# Mutations in a Minibinder Against an SMI1/KNR4 Family Protein

The target is an SMI1/KNR4 family protein from Micrococcaceae, and the binder is a 68-residue minibinder.

Target sequence: MDSVVATAIDVLNAVRMPLGPGLSTTELANVEHEFGIEFSPDHAQLLSLVTPMGPGWADWRGDPNGIHERLSWPLDGVLYDVEHNAFWPNIWGPRPNDMATALRVGRESMQSVPTLIPLYAHRYVLAAPASEESSVFSVYQTEVIYYGRNIAAYFAAEFLGQPDSKPPIQIDFWSDLAQGRWL

Starting design: QSLEDILRRFLHRLMKIVQQFGMNDEEAWEAFLAMMEEEGLTEDDFRRFFPDFPDDPNGFLAFLRKYT

A model of the two together, with the target as the first chain:
Amino acid sequence: MDSVVATAIDVLNAVRMPLGPGLSTTELANVEHEFGIEFSPDHAQLLSLVTPMGPGWADWRGDPNGIHERLSWPLDGVLYDVEHNAFWPNIWGPRPNDMATALRVGRESMQSVPTLIPLYAHRYVLAAPASEESSVFSVYQTEVIYYGRNIAAYFAAEFLGQPDSKPPIQIDFWSDLAQGRWL
Amino acid sequence: QSLEDILRRFLHRLMKIVQQFGMNDEEAWEAFLAMMEEEGLTEDDFRRFFPDFPDDPNGFLAFLRKYT
Repeated sequence: MDSVVATAIDVLNAVRMPLGPGLSTTELANVEHEFGIEFSPDHAQLLSLVTPMGPGWADWRGDPNGIHERLSWPLDGVLYDVEHNAFWPNIWGPRPNDMATALRVGRESMQSVPTLIPLYAHRYVLAAPASEESSVFSVYQTEVIYYGRNIAAYFAAEFLGQPDSKPPIQIDFWSDLAQGRWL
Repeated sequence: QSLEDILRRFLHRLMKIVQQFGMNDEEAWEAFLAMMEEEGLTEDDFRRFFPDFPDDPNGFLAFLRKYT
């Protein structure tokens, strides 16, 4: 068991979080295939050992419609801000004059952005193959919050009130939004 | 842009500041009130859309984390 995953589970146990059985290898593979995602190694290992239960937790066994909605939320939020809040990062090149074209270019530009996989409440974990670490973000449209360098650090902050040190230096679309670099 | 969107974006921007400065409940509440006044929002605006909106600093960080 990876030390990040062991620490994450220790936090959940310390607060007596209800935990169901982990996903089997077959269940994990079926989830990844059904939703077109690839869990980061730490996220996959956590889910293989326990499934946290209760309000706010992504329910990989019982709520496929909810998972689809949560998976589409980050992209839908970016496109909402393209349409309603003038969001256009300079790395997308010149903004088209026509809204339908701007939305299409935004959607196309987002295809190369790492996927965010729902974890708890509005928190998301970067999908594989983005990085070795399972960085955690909260997203509401393009208002992005960096919540932890990995799942263990995030759980300690969320459930134990133990804020982490500064985030690791990571360069990706979501961390740049969290830091305001392209605004 | 709806009022609900304005409030949810506000809470996210506030949470970024709270995290940057390591604020406790009282400091976050004080920052909330200052930022709310600066942006022309009221506590009643938040009570309309967030039924568990707190009346005082106690538990304000938990409220922020719930909605951010």

Every structure and every binding outcome described here was computed, and none was measured in a laboratory.

1. The first design combined Q1R, in the loop at the binder's start, with K16R, on its first helix. Predicted affinity was essentially unchanged, and the starting design stayed the incumbent. Q1 had only grazed the target's Y80 and N85, while R1 lay against Y80. K16 had paired with the target's E143 and touched V144 and I145; R16 kept the salt bridge but rested on A178 and L183 instead. Retaining the positive charge probably kept the balance even.

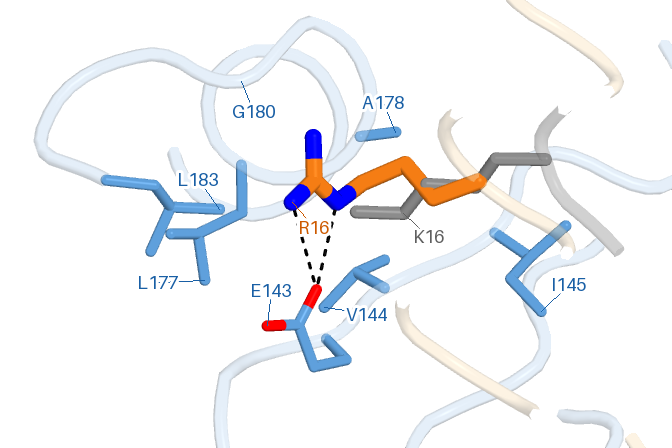
Close-up of K16R, with the old side chain in gray, the new one in orange and target residues including E143, I145, A178 and L183 in blue. Throughout, dashed lines are the polar contacts of just the one model drawn; the discussion ignores those that don't recur across predictions.

2. R9N changed a single residue on the binder's first helix. Predicted affinity was lower, so the incumbent stayed. R9 had formed salt bridges with the target's D81 and E143, a hydrogen bond to Q141 and contacts with Y140. N9 could not be placed with confidence in the model. Asparagine is shorter and carries no charge, so it probably could not replace the pairing with two acids.

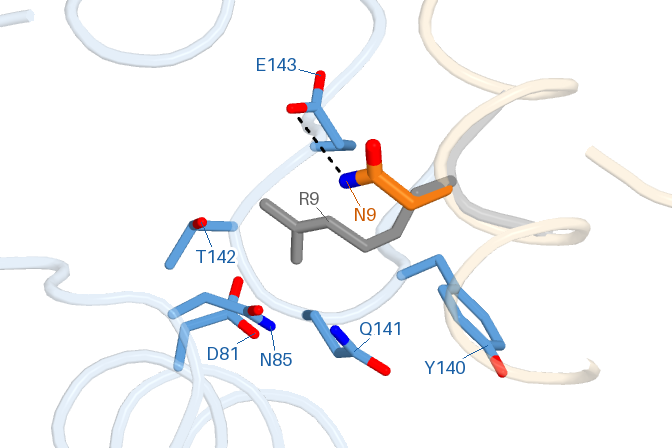
Close-up of R9N, with target residues D81, Y140, Q141 and E143 among those drawn.

3. Y67Q and T68M were made together at the binder's C-terminal end, the first in the last helix and the second in the loop after it. Predicted affinity was lower, and the incumbent was retained. Y67 had made only slight contact with the target's H122, and Q67 made none that lasted. T68 had hydrogen-bonded to Y147, touched I145 and, through its backbone, bonded to S138; M68 kept none of these, though its backbone bonded to R123. Methionine's side chain cannot hydrogen-bond as threonine's does, which may be part of the cost, but the two mutations were not separated.

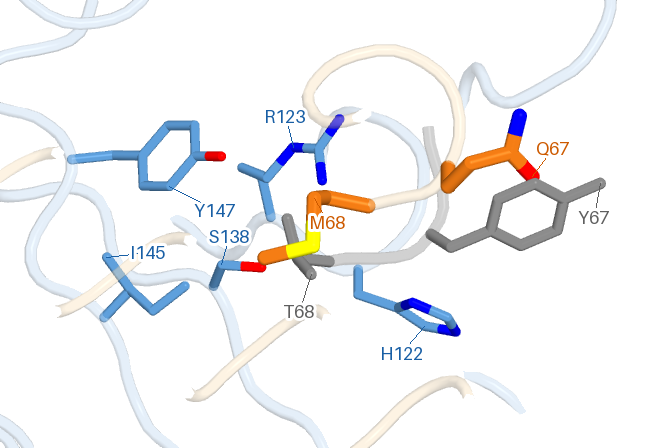
Close-up of Y67Q and T68M, with target residues H122, R123, S138, I145 and Y147.

4. R9N returned, now with R13A one helical turn further along. Predicted affinity was far lower, and the incumbent held. R9 again gave up its salt bridges to the target's D81 and E143, while R13 lost its contact with E143. Neither replacement had a reliable position. Since R9N alone had cost less, R13 probably contributes too, perhaps because its positive charge suits an acidic neighbor.

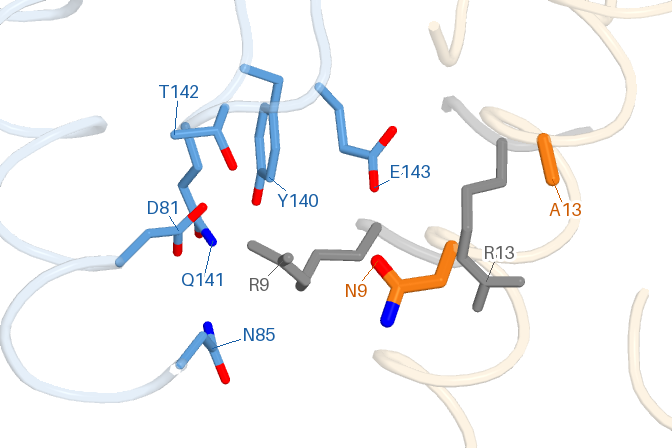
Close-up of R9N and R13A, with target residues D81, Y140, Q141 and E143 among those drawn.

5. R9K was paired with Q19E, further along the same helix. Predicted affinity was about level with the incumbent's, which was not replaced. K9 reproduced the salt bridges to the target's D81 and E143 and the hydrogen bond to Q141, and still lay against Y140. Q19 had lightly touched I145, Y146 and Y147; E19 rested on Y147. Lysine is also long and positively charged, a likely reason the exchange was tolerated.

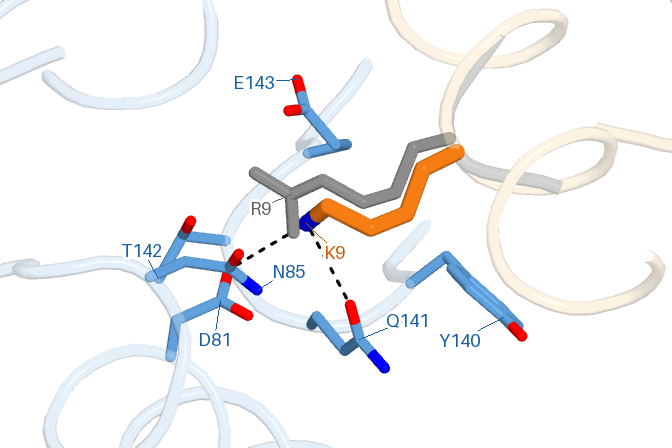
Close-up of R9K, with target residues D81, Y140, Q141 and E143 among those drawn.

6. The next design joined Q1H in the N-terminal loop to R9M on the first helix. Predicted affinity was far lower, leaving the incumbent in place. Neither new side chain was positioned with confidence. Q1 had offered little beyond light contact with the target's Y80 and N85, whereas R9 had bridged D81 and E143. Methionine has length but no charge, so the loss of those salt bridges is a plausible cause, although Q1H may have contributed.

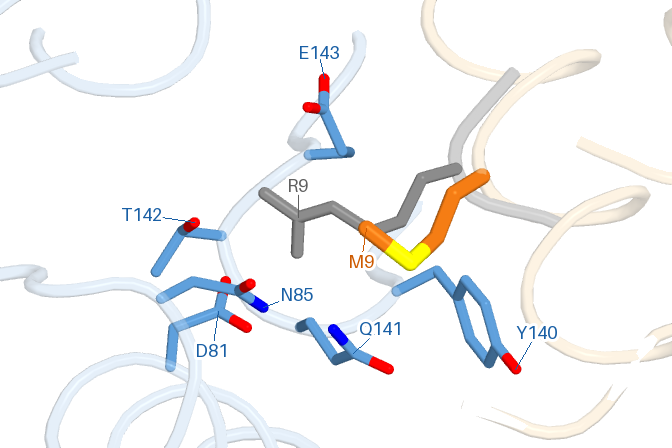
Close-up of R9M, with target residues D81, Y140, Q141 and E143 among those drawn.

7. Q1Y and Q19F placed aromatic residues at two lightly used positions, one in the N-terminal loop and one on the first helix. Predicted affinity was lower, and the incumbent was kept. Q1 had brushed the target's Y80 and N85, and Q19 its I145, Y146 and Y147. The model settled on no dependable placement for Y1 or F19, so the contacts do not show which mutation was at fault, or why.

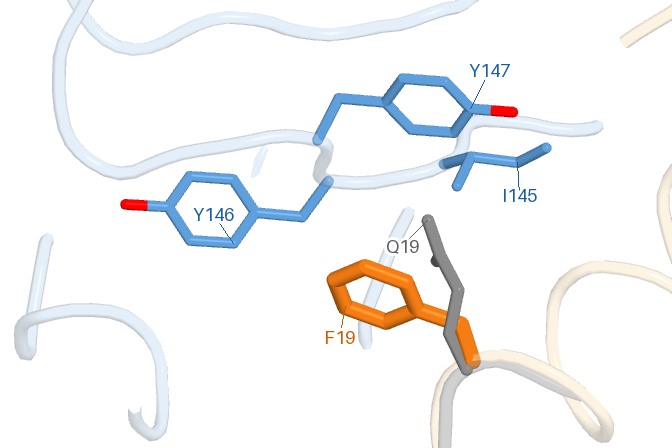
F19 laid onto the earlier design's pose to show Q19F, with target residues I145, Y146 and Y147.

8. R9Q and K16Y altered two basic residues on the first helix. Predicted affinity was far lower, and the incumbent survived. R9 had paired with the target's D81 and E143, and K16 also with E143. The model gave no trustworthy position for Q9 or Y16. Removing two positive charges facing acidic residues probably hurt, but this design cannot divide the loss between them.

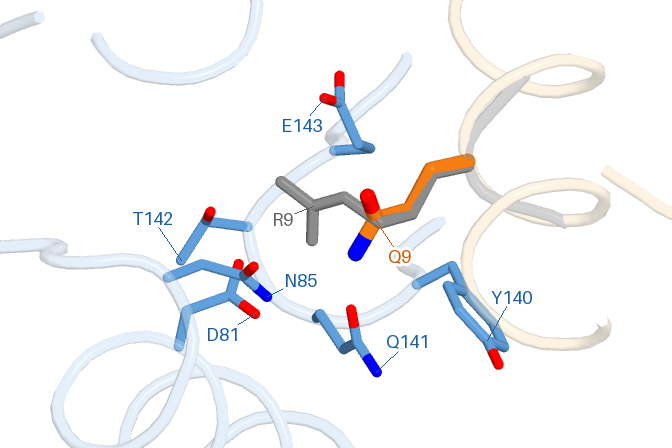
Q9 laid onto the earlier design's pose to show R9Q, with target residues D81, Y140, Q141 and E143 among those drawn.

9. R8W, on the first helix, was combined with R65K, on the last. Predicted affinity showed no real change, and the incumbent remained. R8 had lain against the target's Y140; W8 kept that contact and added H122. At position 65 the hydrogen bond to R123 came from the binder's backbone and persisted with lysine. The broader aromatic contact of W8 brought no visible net gain, for reasons the contacts leave open.

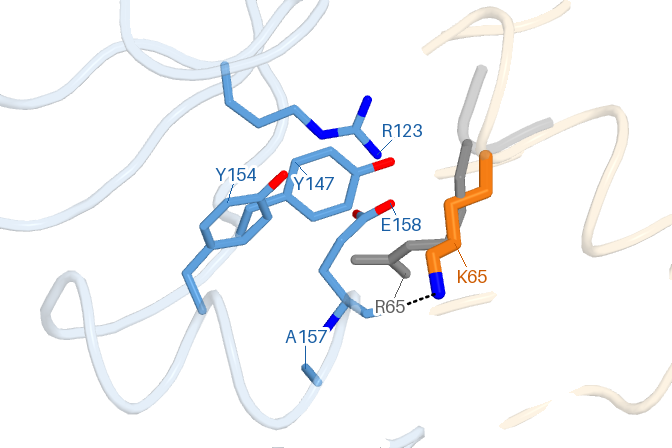
Close-up of R65K, with target residues R123, Y147, Y154, A157 and E158.

10. R9K appeared again, this time with Q19W. Predicted affinity was once more about equal to the incumbent's, so nothing was carried forward. K9 kept its salt bridges to the target's D81 and E143 and its bond to Q141, but no longer touched Y140. W19 lay against I145, Y147 and A157 and hydrogen-bonded to the backbone of Y146. Elsewhere, D5 lost its hydrogen bond to Y140, H12 its contact with I145 and M15 its contact with Y147. Those losses may have offset what the large tryptophan gained.

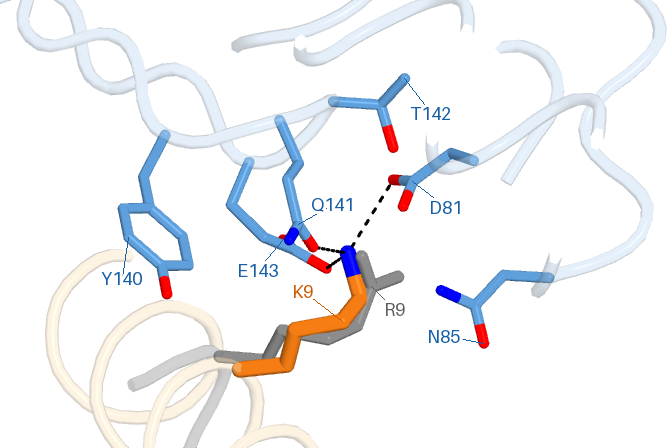
Close-up of R9K in the design that also carried Q19W, with target residues D81, Y140, Q141 and E143 among those drawn.

11. R65S stood alone, on the binder's last helix. Predicted affinity was lower, and the incumbent stayed. R65's backbone had hydrogen-bonded to the target's R123, but S65 had no well-defined position. Serine also has a backbone, so the side-chain change does not directly explain the lost bond. The contacts leave the cause uncertain.

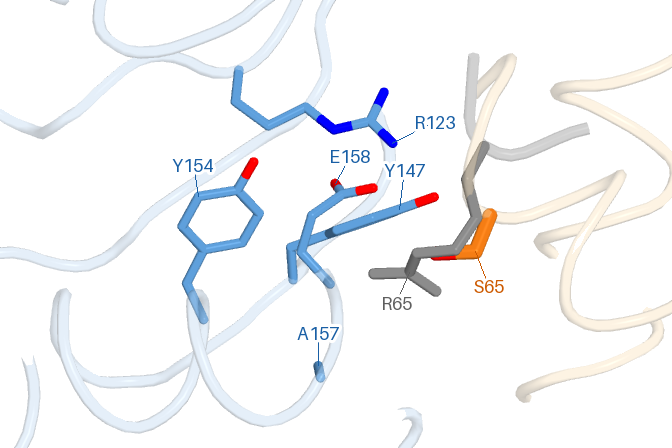
Close-up of R65S, with target residues R123, Y147, Y154, A157 and E158.

12. Q1E and R8E introduced two acidic residues, in the N-terminal loop and on the first helix. Predicted affinity was lower, and the incumbent was not displaced. R8 had rested on the target's Y140, while Q1 had only skimmed Y80 and N85. Neither glutamate was confidently placed. Negative charge may be unwelcome near the target's D81 and E143, though the pair leaves the separate effects unknown.

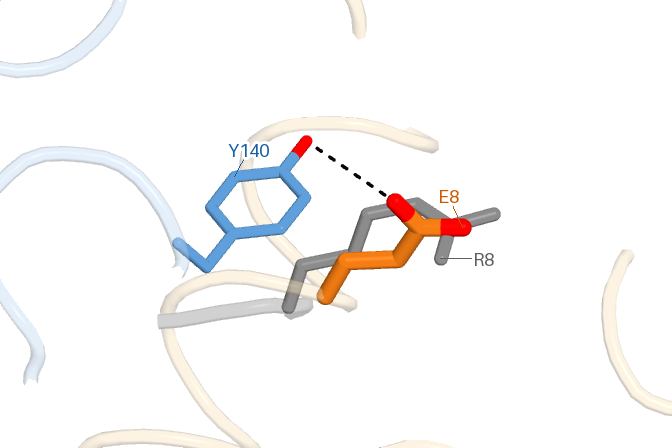
Close-up of R8E, with target residue Y140.

13. H12F and K16Y lay one turn apart on the first helix. Predicted affinity was far higher, and both mutations were carried into a new incumbent. H12 had touched the target's Y140, E143 and I145; F12 kept these contacts and added S138 and V139. Y16 gave up K16's salt bridge with E143 and made only faint contact with A178 and Q179. The larger hydrophobic surface of F12 is therefore the likelier source of the gain, although the mutations were not tested apart.

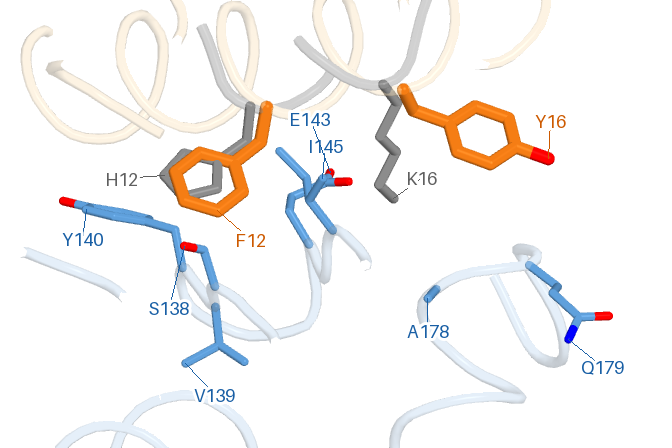
Close-up of H12F and K16Y, with target residues S138, V139, Y140, E143, I145, A178 and Q179.

14. R8Y changed one residue on the first helix of the new incumbent. Predicted affinity was higher, and Y8 was carried forward. Both R8 and Y8 lay against the target's Y140, so the listed contact was unchanged in kind. An aromatic ring may simply suit a tyrosine neighbor better. The model also no longer held the binder's R65 close to the target's like-charged R123, which could have helped.

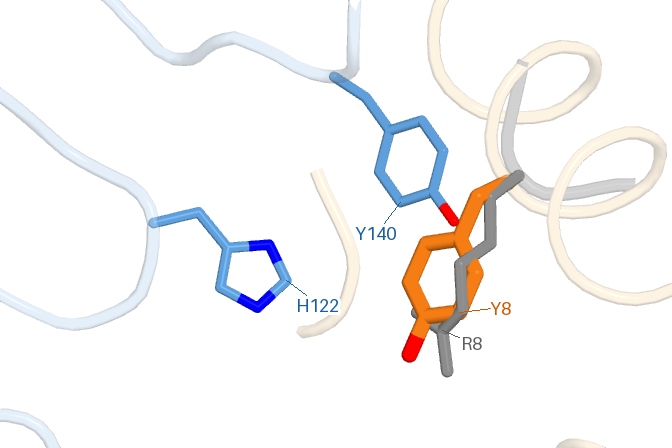
Close-up of R8Y, with target residues H122 and Y140.

15. D5L and R9P fell near the start of the first helix. Predicted affinity was far lower, and the incumbent with F12, Y16 and Y8 stayed. D5 had hydrogen-bonded to the target's Y140 and Q141, whereas L5 only touched Y80. R9 had bridged D81 and E143, whereas P9 kept only contact with Y140. Leucine and proline cannot replace those polar and charged interactions, and proline may also disturb the helix; the shares are unresolved.

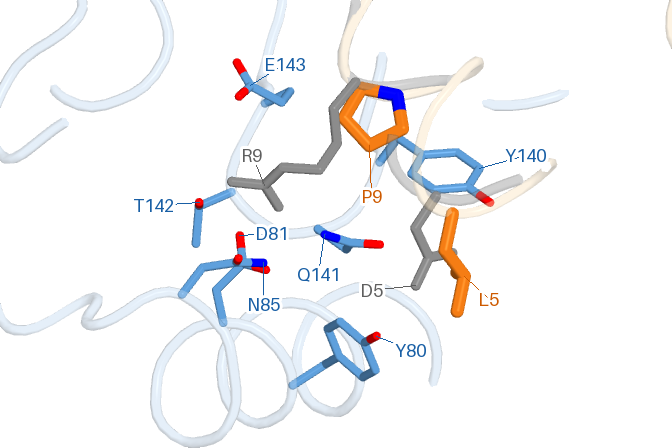
Close-up of D5L and R9P, with target residues Y80, D81, Y140, Q141 and E143 among those drawn.

16. R9K was joined by Y16K, which restored the starting residue at position 16. Predicted affinity was higher, and both mutations entered the incumbent. K9 retained the salt bridge with the target's D81 but not the one with E143. K16 now paired with E143 and touched I145, where Y16 had made little contact. R13 lost a salt bridge with E143, while Q1 gained hydrogen bonds to N85 and Q141. The regained charge at position 16 is a reasonable explanation, but not an isolated one.

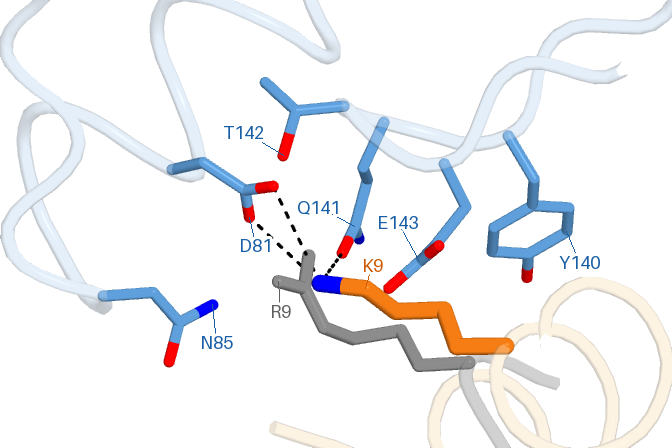
Close-up of R9K in the design that also carried Y16K, with target residues D81, Y140, Q141 and E143 among those drawn.

17. D5W and Y8V changed two neighbors on the first helix's target-facing side. Predicted affinity was far lower, and the incumbent was unchanged. W5 rested on the target's W73, Y140 and Q141 but lost D5's hydrogen bonds to the last two. V8 still touched Y140 but no longer reached H122. The lost polar bonds and the smaller, non-aromatic side chain may both have mattered.

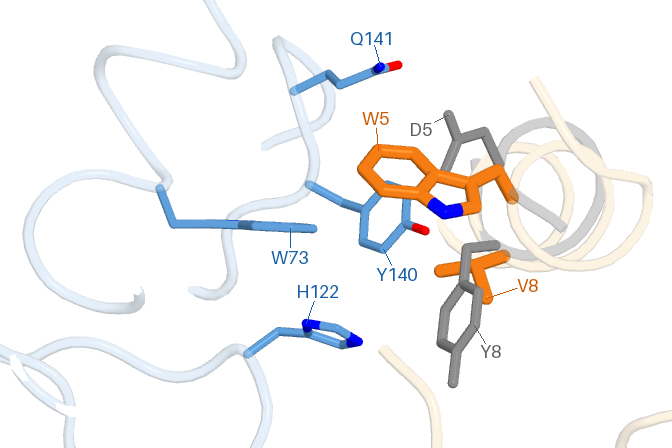
Close-up of D5W and Y8V, with target residues W73, H122, Y140 and Q141.

The best design overall was the one from the sixteenth paragraph. It differs from the start by R8Y, R9K and H12F, and its predicted affinity was far higher.

Final design: QSLEDILYKFLFRLMKIVQQFGMNDEEAWEAFLAMMEEEGLTEDDFRRFFPDFPDDPNGFLAFLRKYT

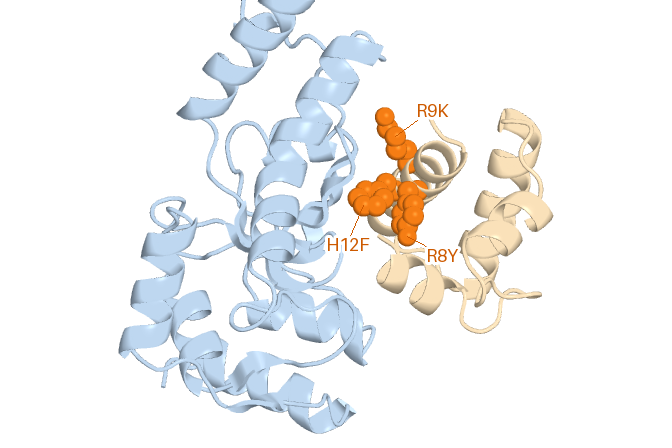
The whole final complex, with the target in pale blue, the binder in pale orange and the side chains that differ from the start as orange spheres.

**What this target wants from a binder**

The predictions favor a first helix that mixes aromatic and basic side chains. Position 12 appears to want a large hydrophobic ring against the target's Y140 and I145, though H12F was tested only alongside K16Y. Position 8 favors tyrosine over arginine beside Y140, a result seen in isolation. Tryptophan there showed no gain in its one paired test, and the designs with glutamate or valine fared worse.

Position 9 needs a long, positively charged residue for the acidic D81 and its surroundings. Arginine and lysine both served, asparagine alone lowered predicted affinity, and the designs with glutamine, methionine or proline fell far behind. A basic residue at position 16 can pair with E143, but tyrosine was tolerated when F12 arrived with it. R13 also seems worth keeping near E143.

Aspartate at position 5 is best left to hydrogen-bond with Y140 and Q141, since both designs that replaced it did much worse, each with a second mutation. At the far end, R65S was unfavorable alone while lysine was tolerated in a pair, and changing Y67 and T68 together was costly. Positions 1 and 19 offered no clear gain from the replacements tried. Above all, the predictions advise against giving up the basic charge that faces D81 and E143, or the polar contacts around Q141, merely to add hydrophobic bulk.